Client: My target is a phage tail tube protein: MADNCCDSFGGIVSITVDGERLTPTEAEITLEVANTEIEHKANQDGSPCYMAKPKLYVADIKFRNGCGIAWSEKLRKCKIDVTIAEEDNARTHMFTGARFVGTPKLNLSTGEVDGVMIAGPNYRPLVG

My starting design is a 79-residue minibinder: GPREVLDLDALEAIIEEVDGDPDRIEAAFRRLGFSFEIFVDSLVRRNPEIARMSDAERRRRLYRFLRDLLLVFRDNRNQ

Modelled complex:
Amino acid sequence: MADNCCDSFGGIVSITVDGERLTPTEAEITLEVANTEIEHKANQDGSPCYMAKPKLYVADIKFRNGCGIAWSEKLRKCKIDVTIAEEDNARTHMFTGARFVGTPKLNLSTGEVDGVMIAGPNYRPLVG
Amino acid sequence: GPREVLDLDALEAIIEEVDGDPDRIEAAFRRLGFSFEIFVDSLVRRNPEIARMSDAERRRRLYRFLRDLLLVFRDNRNQ
């Protein structure tokens, strides 16, 4: 018997999209909890660098071991609710009204999909 | 050795070469310098459902996966 690869991979994070659990991964997840251009410039000297860009929260995710193929149809959904739980430190990151975006790279020998991001206008961190 | 990473440009080239016929996917990989065998082996190792499929079923499933991945990111590239 084989476990569903999206449900039973070992890793330090688990991801839920619209209540459905997706592949945990040990690969790097990078969170940008505000528009990166605006956040960086605001942090530099206190004067607003400028730009009336929409606030956008981003999580950059690397999926491995082929689990991307098991949930590929979800890549096309928009206005999804995504929860990323860091299992080792009990942090949870909630994105609402989000979608998958990015510039994908697929490693053929590992089945890893890199460059997939979750981006949306609403983000809420929870500490467990 | 063969290229191991499919970026967006490679995905576009593969999908164009396949031209809607999943039976062309292996030749498209080879022409563009990728190994279809490596890709299939990695998926079979981790996906018992894929391991049970015939070669024709695998080609259709992999073609659909690559196409879906491309379409999501092409849409975002144009914005």
């Amino acid at each position: 018997m084989a476990d569903n690869c999206c449900d039973s991979f070992g890793g330090i994070v688990s991801i839920t999209v619209d209540g459905e659990r997706l592949t945990p991964t040990e690969a790097e997840i990078t969170l940008e909890v505000a528009n990166t251009e605006i956040e960086h410039k605001a942090n530099q000297d206190g004067s607003p660098c400028y730009m009336a860009k929409p606030k956008l929260y981003v999580a950059d995710i690397k999926f491995r071991n082929g689990c991307g193929i098991a949930w590929s149809e979800k890549l096309r959904k928009c206005k999804i609710d995504v929860t990323i739980a860091e299992e080792d430190n009990a942090r949870t990151h909630m994105f609402t009204g989000a979608r998958f975006v990015g510039t994908p790279k697929l490693n053929l020998s590992t089945g890893e999909v890199d460059g997939v991001m979750i981006a949306g206008p609403n983000y809420r961190p929870l500490v467990g | 050795g063969p290229r191991e990473v499919l970026d967006l440009d490679a995905l576009e080239a593969i999908i164009e070469e396949v031209d809607g016929d999943p039976d062309r996917i292996e030749a498209a990989f080879r022409r563009l310098g990728f190994s279809f065998e490596i890709f299939v082996d990695s998926l079979v190792r981790r996906n018992p459902e894929i391991a049970r499929m015939s070669d024709a079923e695998r080609r259709r499933r992999l073609y659909r996966f690559l196409r879906d991945l491309l379409l999501v990111f092409r849409d975002n590239r144009n914005q």

How does it sit?

Consultant: Every structure and binding effect here is computed, not measured. The binder's opening loop forms backbone hydrogen bonds with target L106 and L108. Binder F29, F34 and helix 3 gather around target L108, while helix 5 lies across target I69, S72, L75 and V101 through P104.

Client: Binder loop residue S35 grazes target L108, and R45 in helix 3 hydrogen-bonds to target S109's backbone. How would S35K with R45L change the interaction?

Consultant: It would weaken it greatly, by prediction, leaving no reliable pose. Leucine's side chain cannot make that hydrogen bond, though either swap could be responsible.

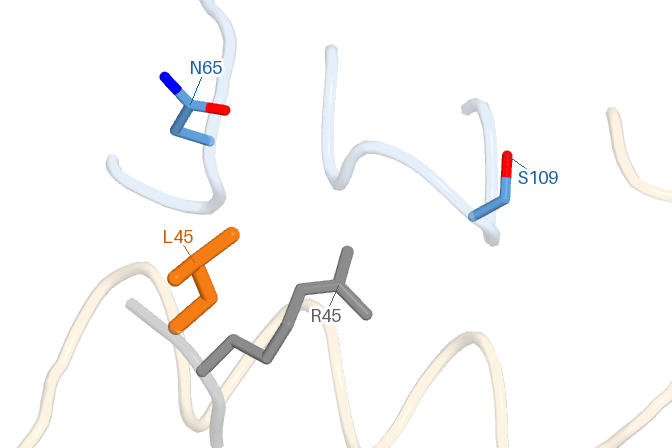
R45L overlaid on the earlier pose, with the old side chain gray, the new orange, and target N65 and S109 blue. Only one of the repeated predictions is pictured each time, with dashes for its possible hydrogen bonds; a bond that most other predictions lack is treated as absent in the text.

Client: In helix 5, F65 rests against target G68, I69 and S72, while L71 has no steady partner. True or false: F65S with L71W would favor binding.

Consultant: False; predicted binding falls, and the placement is uncertain. Serine probably leaves the ring's space unfilled, although the tryptophan may contribute.

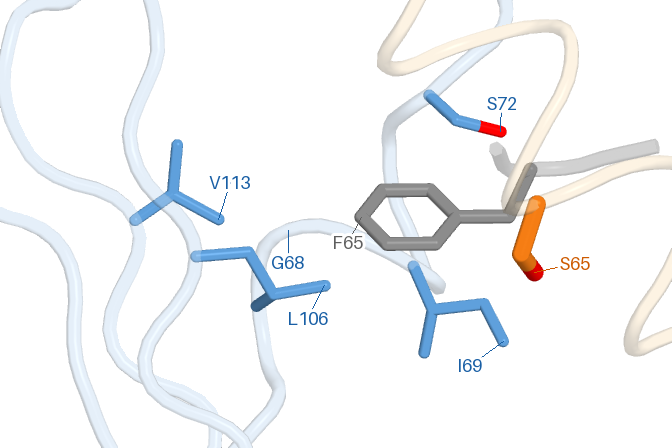
F65S overlaid near target G68, I69 and S72.

Client: Another candidate pairs F65L with N47S, at a loop residue skimming target C5, N65 and G66. My colleague expects poorer binding. Do you?

Consultant: Yes, it is predicted to bind more poorly, with no dependable pose. Perhaps hydrophobicity alone cannot replace the ring, but N47S clouds that inference.

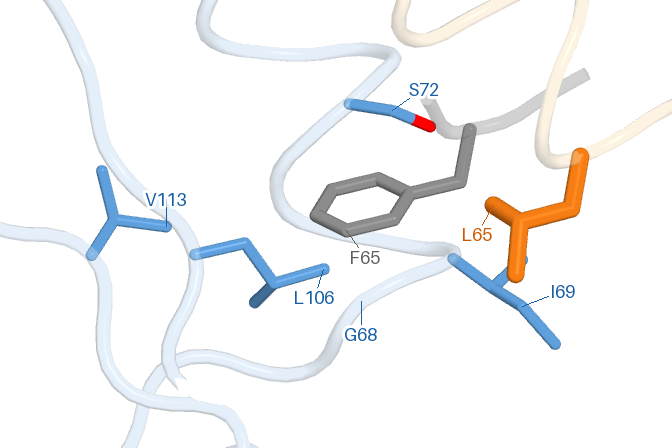
F65L near target G68, I69 and S72.

Client: In helix 5, R61 touches target I69, and F73 covers target V101 through P104 and V116. Is binding preserved, improved or reduced following R61M with F73M?

Consultant: Preserved in the model, so the starting design remains the incumbent. M61 grazes target I69 and M73 keeps only target P104. New hydrogen bonds from binder N47 and N76 to the target backbone may compensate.

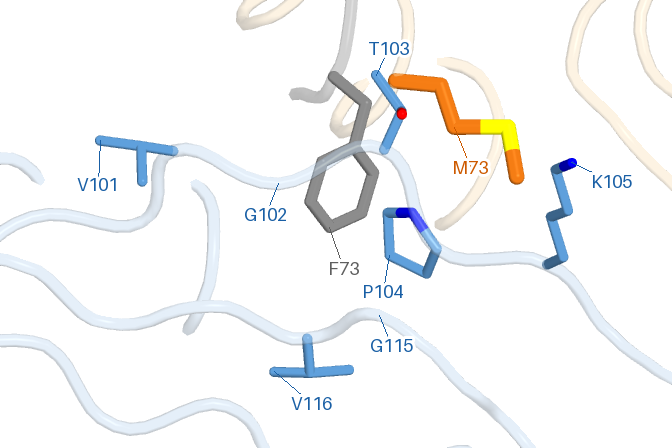
F73M beside target V101, P104 and V116.

Client: L11 in helix 1 brushes target P104, and loop residue F34 meets target L108. How would L11I with F34M change the interaction?

Consultant: It would weaken predicted binding, and no clear pose emerges. Flexible methionine may cover target L108 less well than a ring, though its effect isn't isolated.

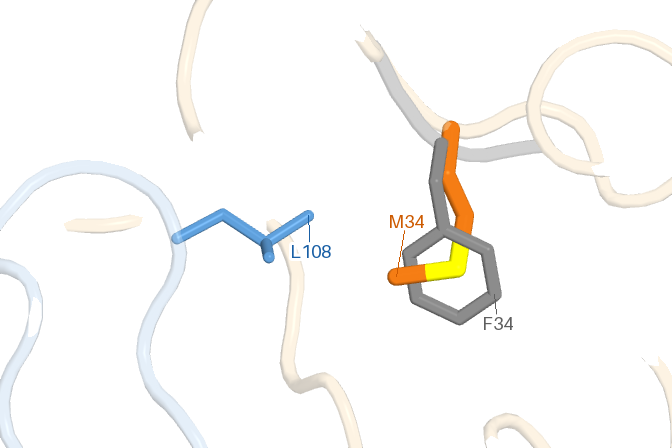
F34M overlaid near target L108.

Client: Loop residue E4 pairs backbones with target L108, and I38 in helix 3 touches target L108 and S109. True or false: E4A with I38L would favor binding.

Consultant: True, as modelled, and this becomes the incumbent. A4 keeps the backbone bond and L38 stays on target L108. The pose shifts, with binder S42 reaching target T110 and binder R46 bonding to target R64's backbone, while some packing on target I69 goes. That reseating may explain the gain.

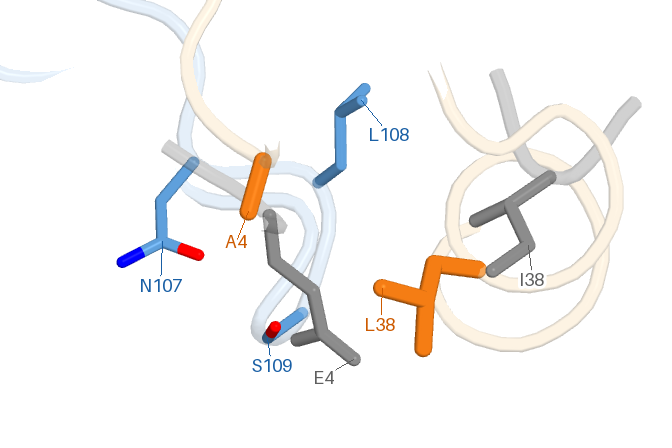
E4A and I38L beside target N107, L108 and S109.

Client: In helix 5, D68 grazes target W71, while N76 contacts target F100, V101 and P104 and bonds to the V101 backbone. Does D68M with N76G bind more poorly, as my colleague thinks?

Consultant: Yes, the prediction agrees. M68 finds target A70, but G76 hardly reaches the target, and binder F29 and S42 lose contacts with target L108. Glycine may cost both packing and helix stability.

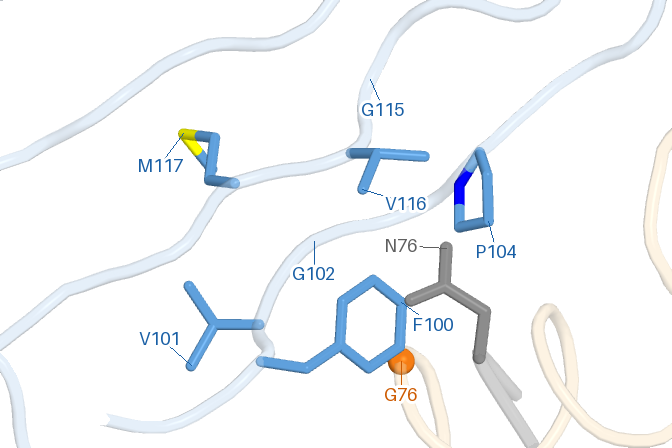
N76G near target F100, V101 and P104.

Client: D75 in helix 5 forms a salt bridge with target R76. Is binding preserved, improved or reduced following D75Y plus F34M, over target L108?

Consultant: Sharply reduced, in the prediction, with no trustworthy pose. Tyrosine cannot keep the charge pair, which may compound losing the F34 ring.

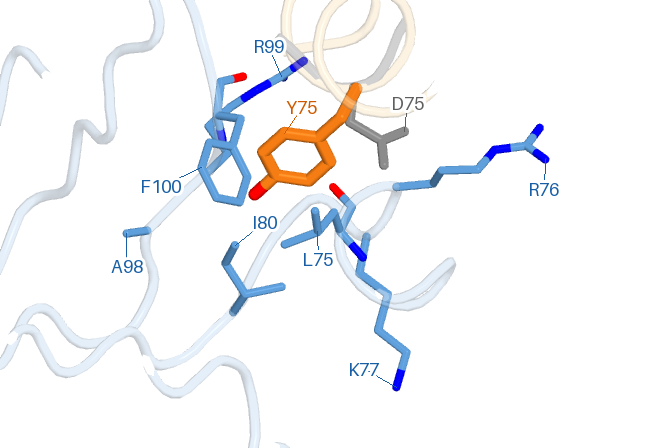
D75Y overlaid near target L75, R76 and F100.

Client: V72 in helix 5 now touches target W71. How would V72M alone change the interaction?

Consultant: It would strengthen predicted binding, giving a new incumbent. Methionine contacts target F63 and I69 as well as W71, and binder D75 gains a hydrogen bond to that tryptophan. The longer side chain probably reaches hydrophobic surface that valine misses in this pose.

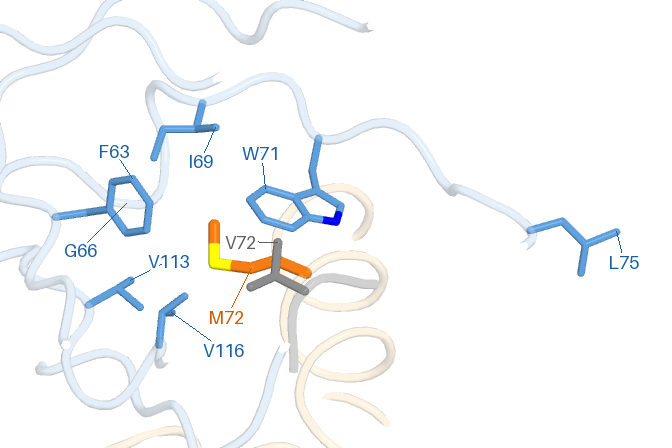
V72M among target F63, I69 and W71.

Client: True or false: M72K at that same spot, with R3I at a loop residue brushing target L108, would favor binding.

Consultant: False; computed binding drops steeply, without a settled pose. Burying a charge among hydrophobic residues is the likely cost, though R3I isn't tested separately.

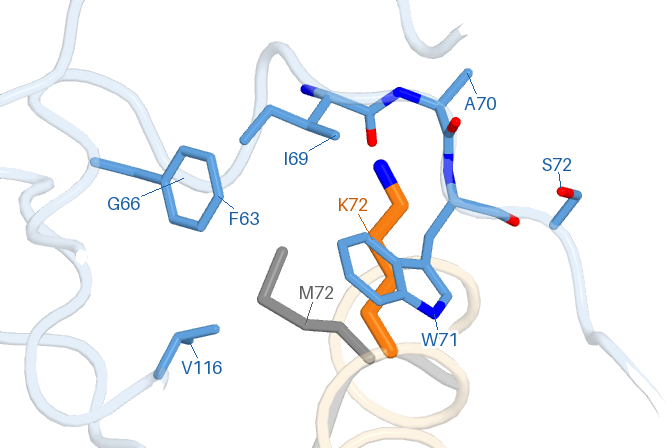
M72K overlaid near target F63, I69 and W71.

Client: Binder D68 now lies against target A70. My colleague thinks D68W binds more poorly than the incumbent. Your opinion?

Consultant: Yes, far more poorly, by prediction. Tryptophan contacts target G66 through I69 and bonds to the G68 backbone, but the pose shifts, separating binder S42 from target T110 and breaking binder R46's bond to target R64. Its bulk seemingly displaces helix 3.

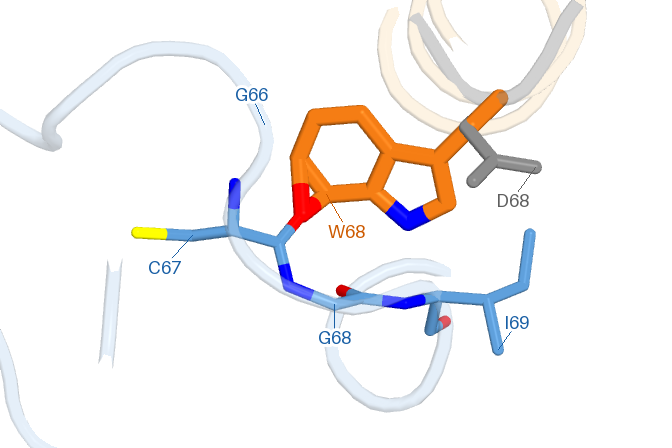
D68W beside target G66 through I69, with the old binder overlaid on the new pose.

Client: Loop residue D7 touches target K105, and L43 in helix 3 touches target C67. Is binding preserved, improved or reduced following D7E with L43Q?

Consultant: Improved, as modelled, and both carry forward. Each keeps its partner, while a shift brings binder L8 onto target T103 and P104 and takes binder M72 off target I69. Glutamate may reach the lysine more comfortably, but neither swap can claim the credit alone.

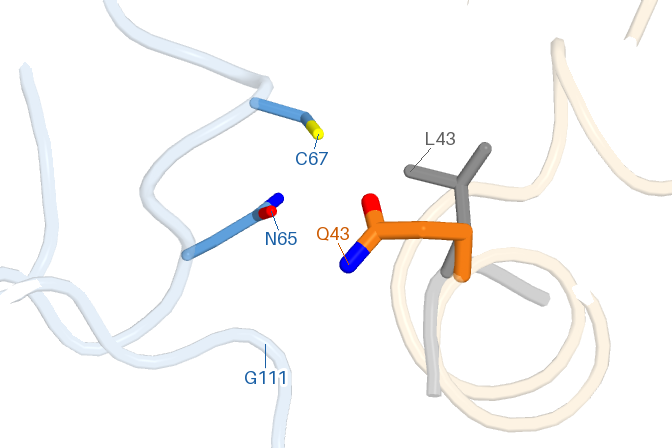
L43Q near target N65, C67 and G111.

Client: Binder A4 pairs backbones with target L108, and L66 in helix 5 skims target L106. How would A4Q with L66I change the interaction?

Consultant: It is predicted to strengthen it, making this the incumbent. Both positions keep their contacts, and binder V5 adds target N107. So small a difference doesn't clearly explain the gain.

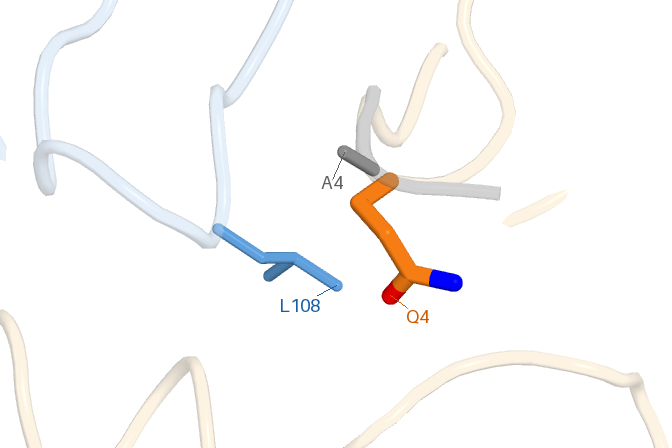
A4Q beside target L108.

Client: Binder M72 now sits against target W71, S72, L75 and F100. True or false: reverting with M72V would favor binding.

Consultant: False; expected binding is about the same, so M72 stays. Valine keeps those partners except target F100, which binder F73 picks up. Methionine's reach apparently matters less in the current pose.

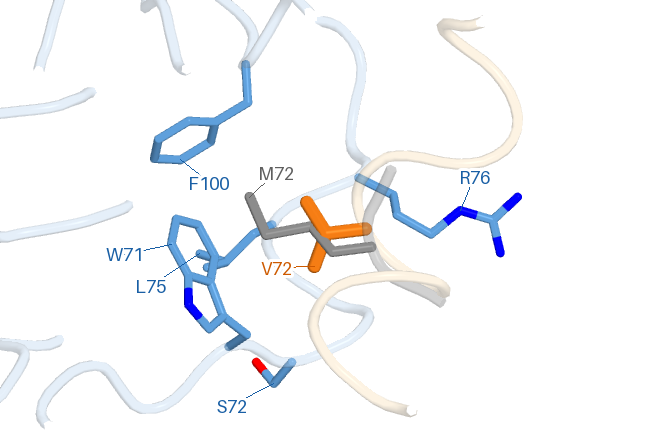
M72V beside target W71, S72, L75 and F100.

Client: Binder L38 contacts target L108 and S109, and binder F65 contacts target G66, C67, W71 and L106. Does L38K with F65E bind more poorly, as my colleague suspects?

Consultant: Yes, predicted binding is much weaker, with no convincing placement. Both swaps put charge against largely nonpolar surface, probably giving up water for little return.

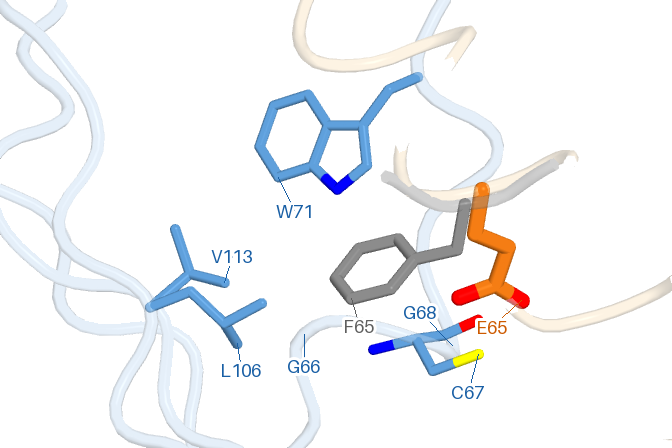
F65E overlaid near target C67, W71 and L106.

Client: F39 in helix 3 covers target L106 and L108, and binder F73 meets target W71, P104 and V116. Is binding preserved, improved or reduced following F39R with F73V?

Consultant: Greatly reduced in the model, and the pose is unresolved. Arginine likely suits the leucines badly, and valine may be too short where methionine was tolerated earlier.

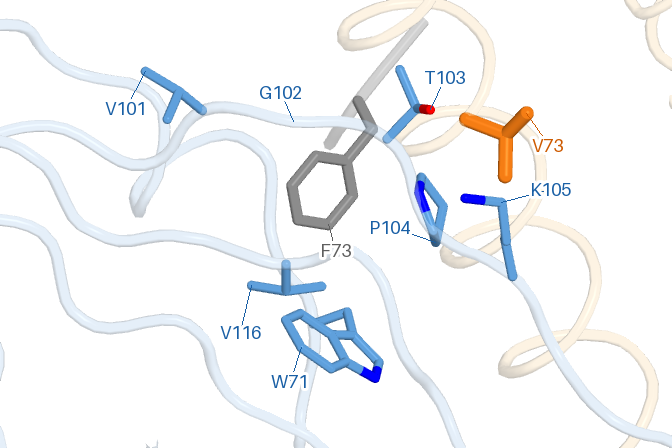
F73V overlaid near target W71, P104 and V116.

Client: Binder F34 still rests on target L108. How would F34Y alone change the interaction?

Consultant: It would weaken predicted binding severely. Tyrosine still touches target L108, while elsewhere some contacts form and others go, including binder F73 on target W71. The contacts don't explain so large a loss; perhaps the hydroxyl fits poorly in this nonpolar cluster.

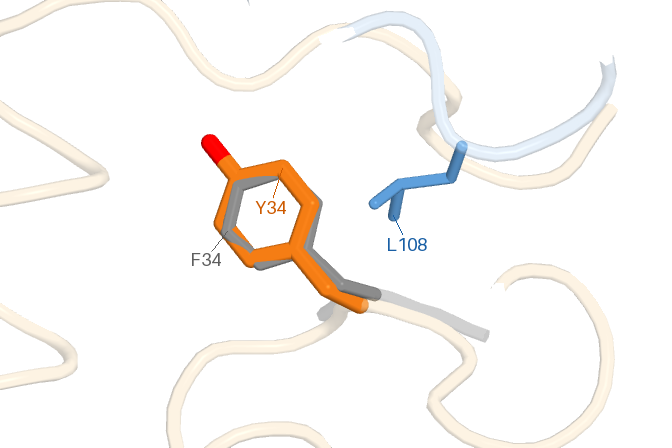
F34Y beside target L108.

Client: Loop residue L6 pairs backbones with target L106 and nestles against target L106 and L108. Binder D75 keeps its salt bridge to target R76. True or false: L6N with D75E would favor binding.

Consultant: False; it is predicted to disfavor binding strongly, with no firm pose. Since glutamate retains the charge, I suspect the lost leucine packing, though the pair leaves that open.

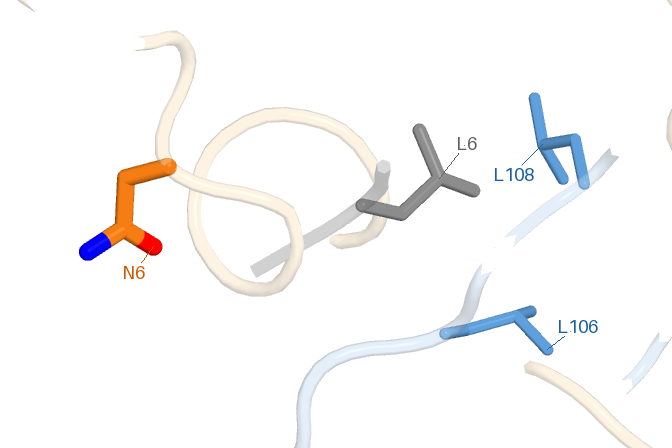
L6N overlaid near target L106 and L108.

Client: Binder L71 lightly touches target E73 and R76. My colleague expects L71K plus F34I, again over target L108, to bind more poorly. Is that so?

Consultant: Yes, computed binding is far weaker, and no reliable pose appears. Branched isoleucine may not replace the flat ring, consistent with the other F34 swaps, although L71K could contribute.

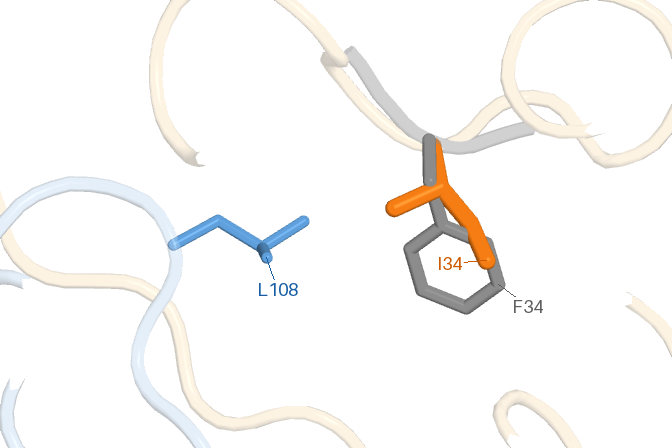
F34I overlaid near target L108.

Client: Which design comes out best overall?

Consultant: The one carrying E4Q, D7E, I38L, L43Q, L66I and V72M, confidently placed and predicted to bind far better than the start: GPRQVLELDALEAIIEEVDGDPDRIEAAFRRLGFSFELFVDSQVRRNPEIARMSDAERRRRLYRFIRDLLLMFRDNRNQ

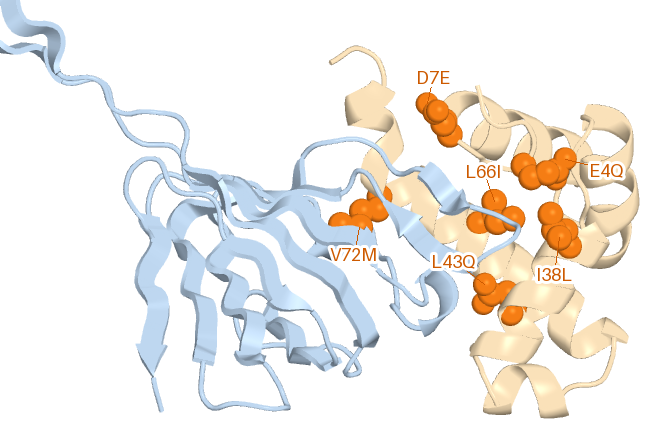
The final complex, with the target pale blue, the binder pale orange and side chains differing from the start as orange spheres.

Client: What does this target want from a binder?

Consultant: The predictions favor backbone pairing from binder positions 4 and 6 to target L108 and L106, with binder L6, F29, F34, L38 and F39 supplying hydrophobic cover. Phenylalanine looks best at 34, where even tyrosine fares badly. Around target W71, they favor phenylalanine at binder 65, methionine or valine at 72, and a large nonpolar side chain at 73.

They also favor keeping the polar contacts: binder S42, R45, R46 and N76 bonding to the target backbone, and binder D75 pairing with target R76. They argue against charged or polar replacements in the hydrophobic patches, tryptophan at binder 68 and probably glycine at 76. Most swaps come in pairs, so the lessons at binder 34, 68 and 72 are the firmest.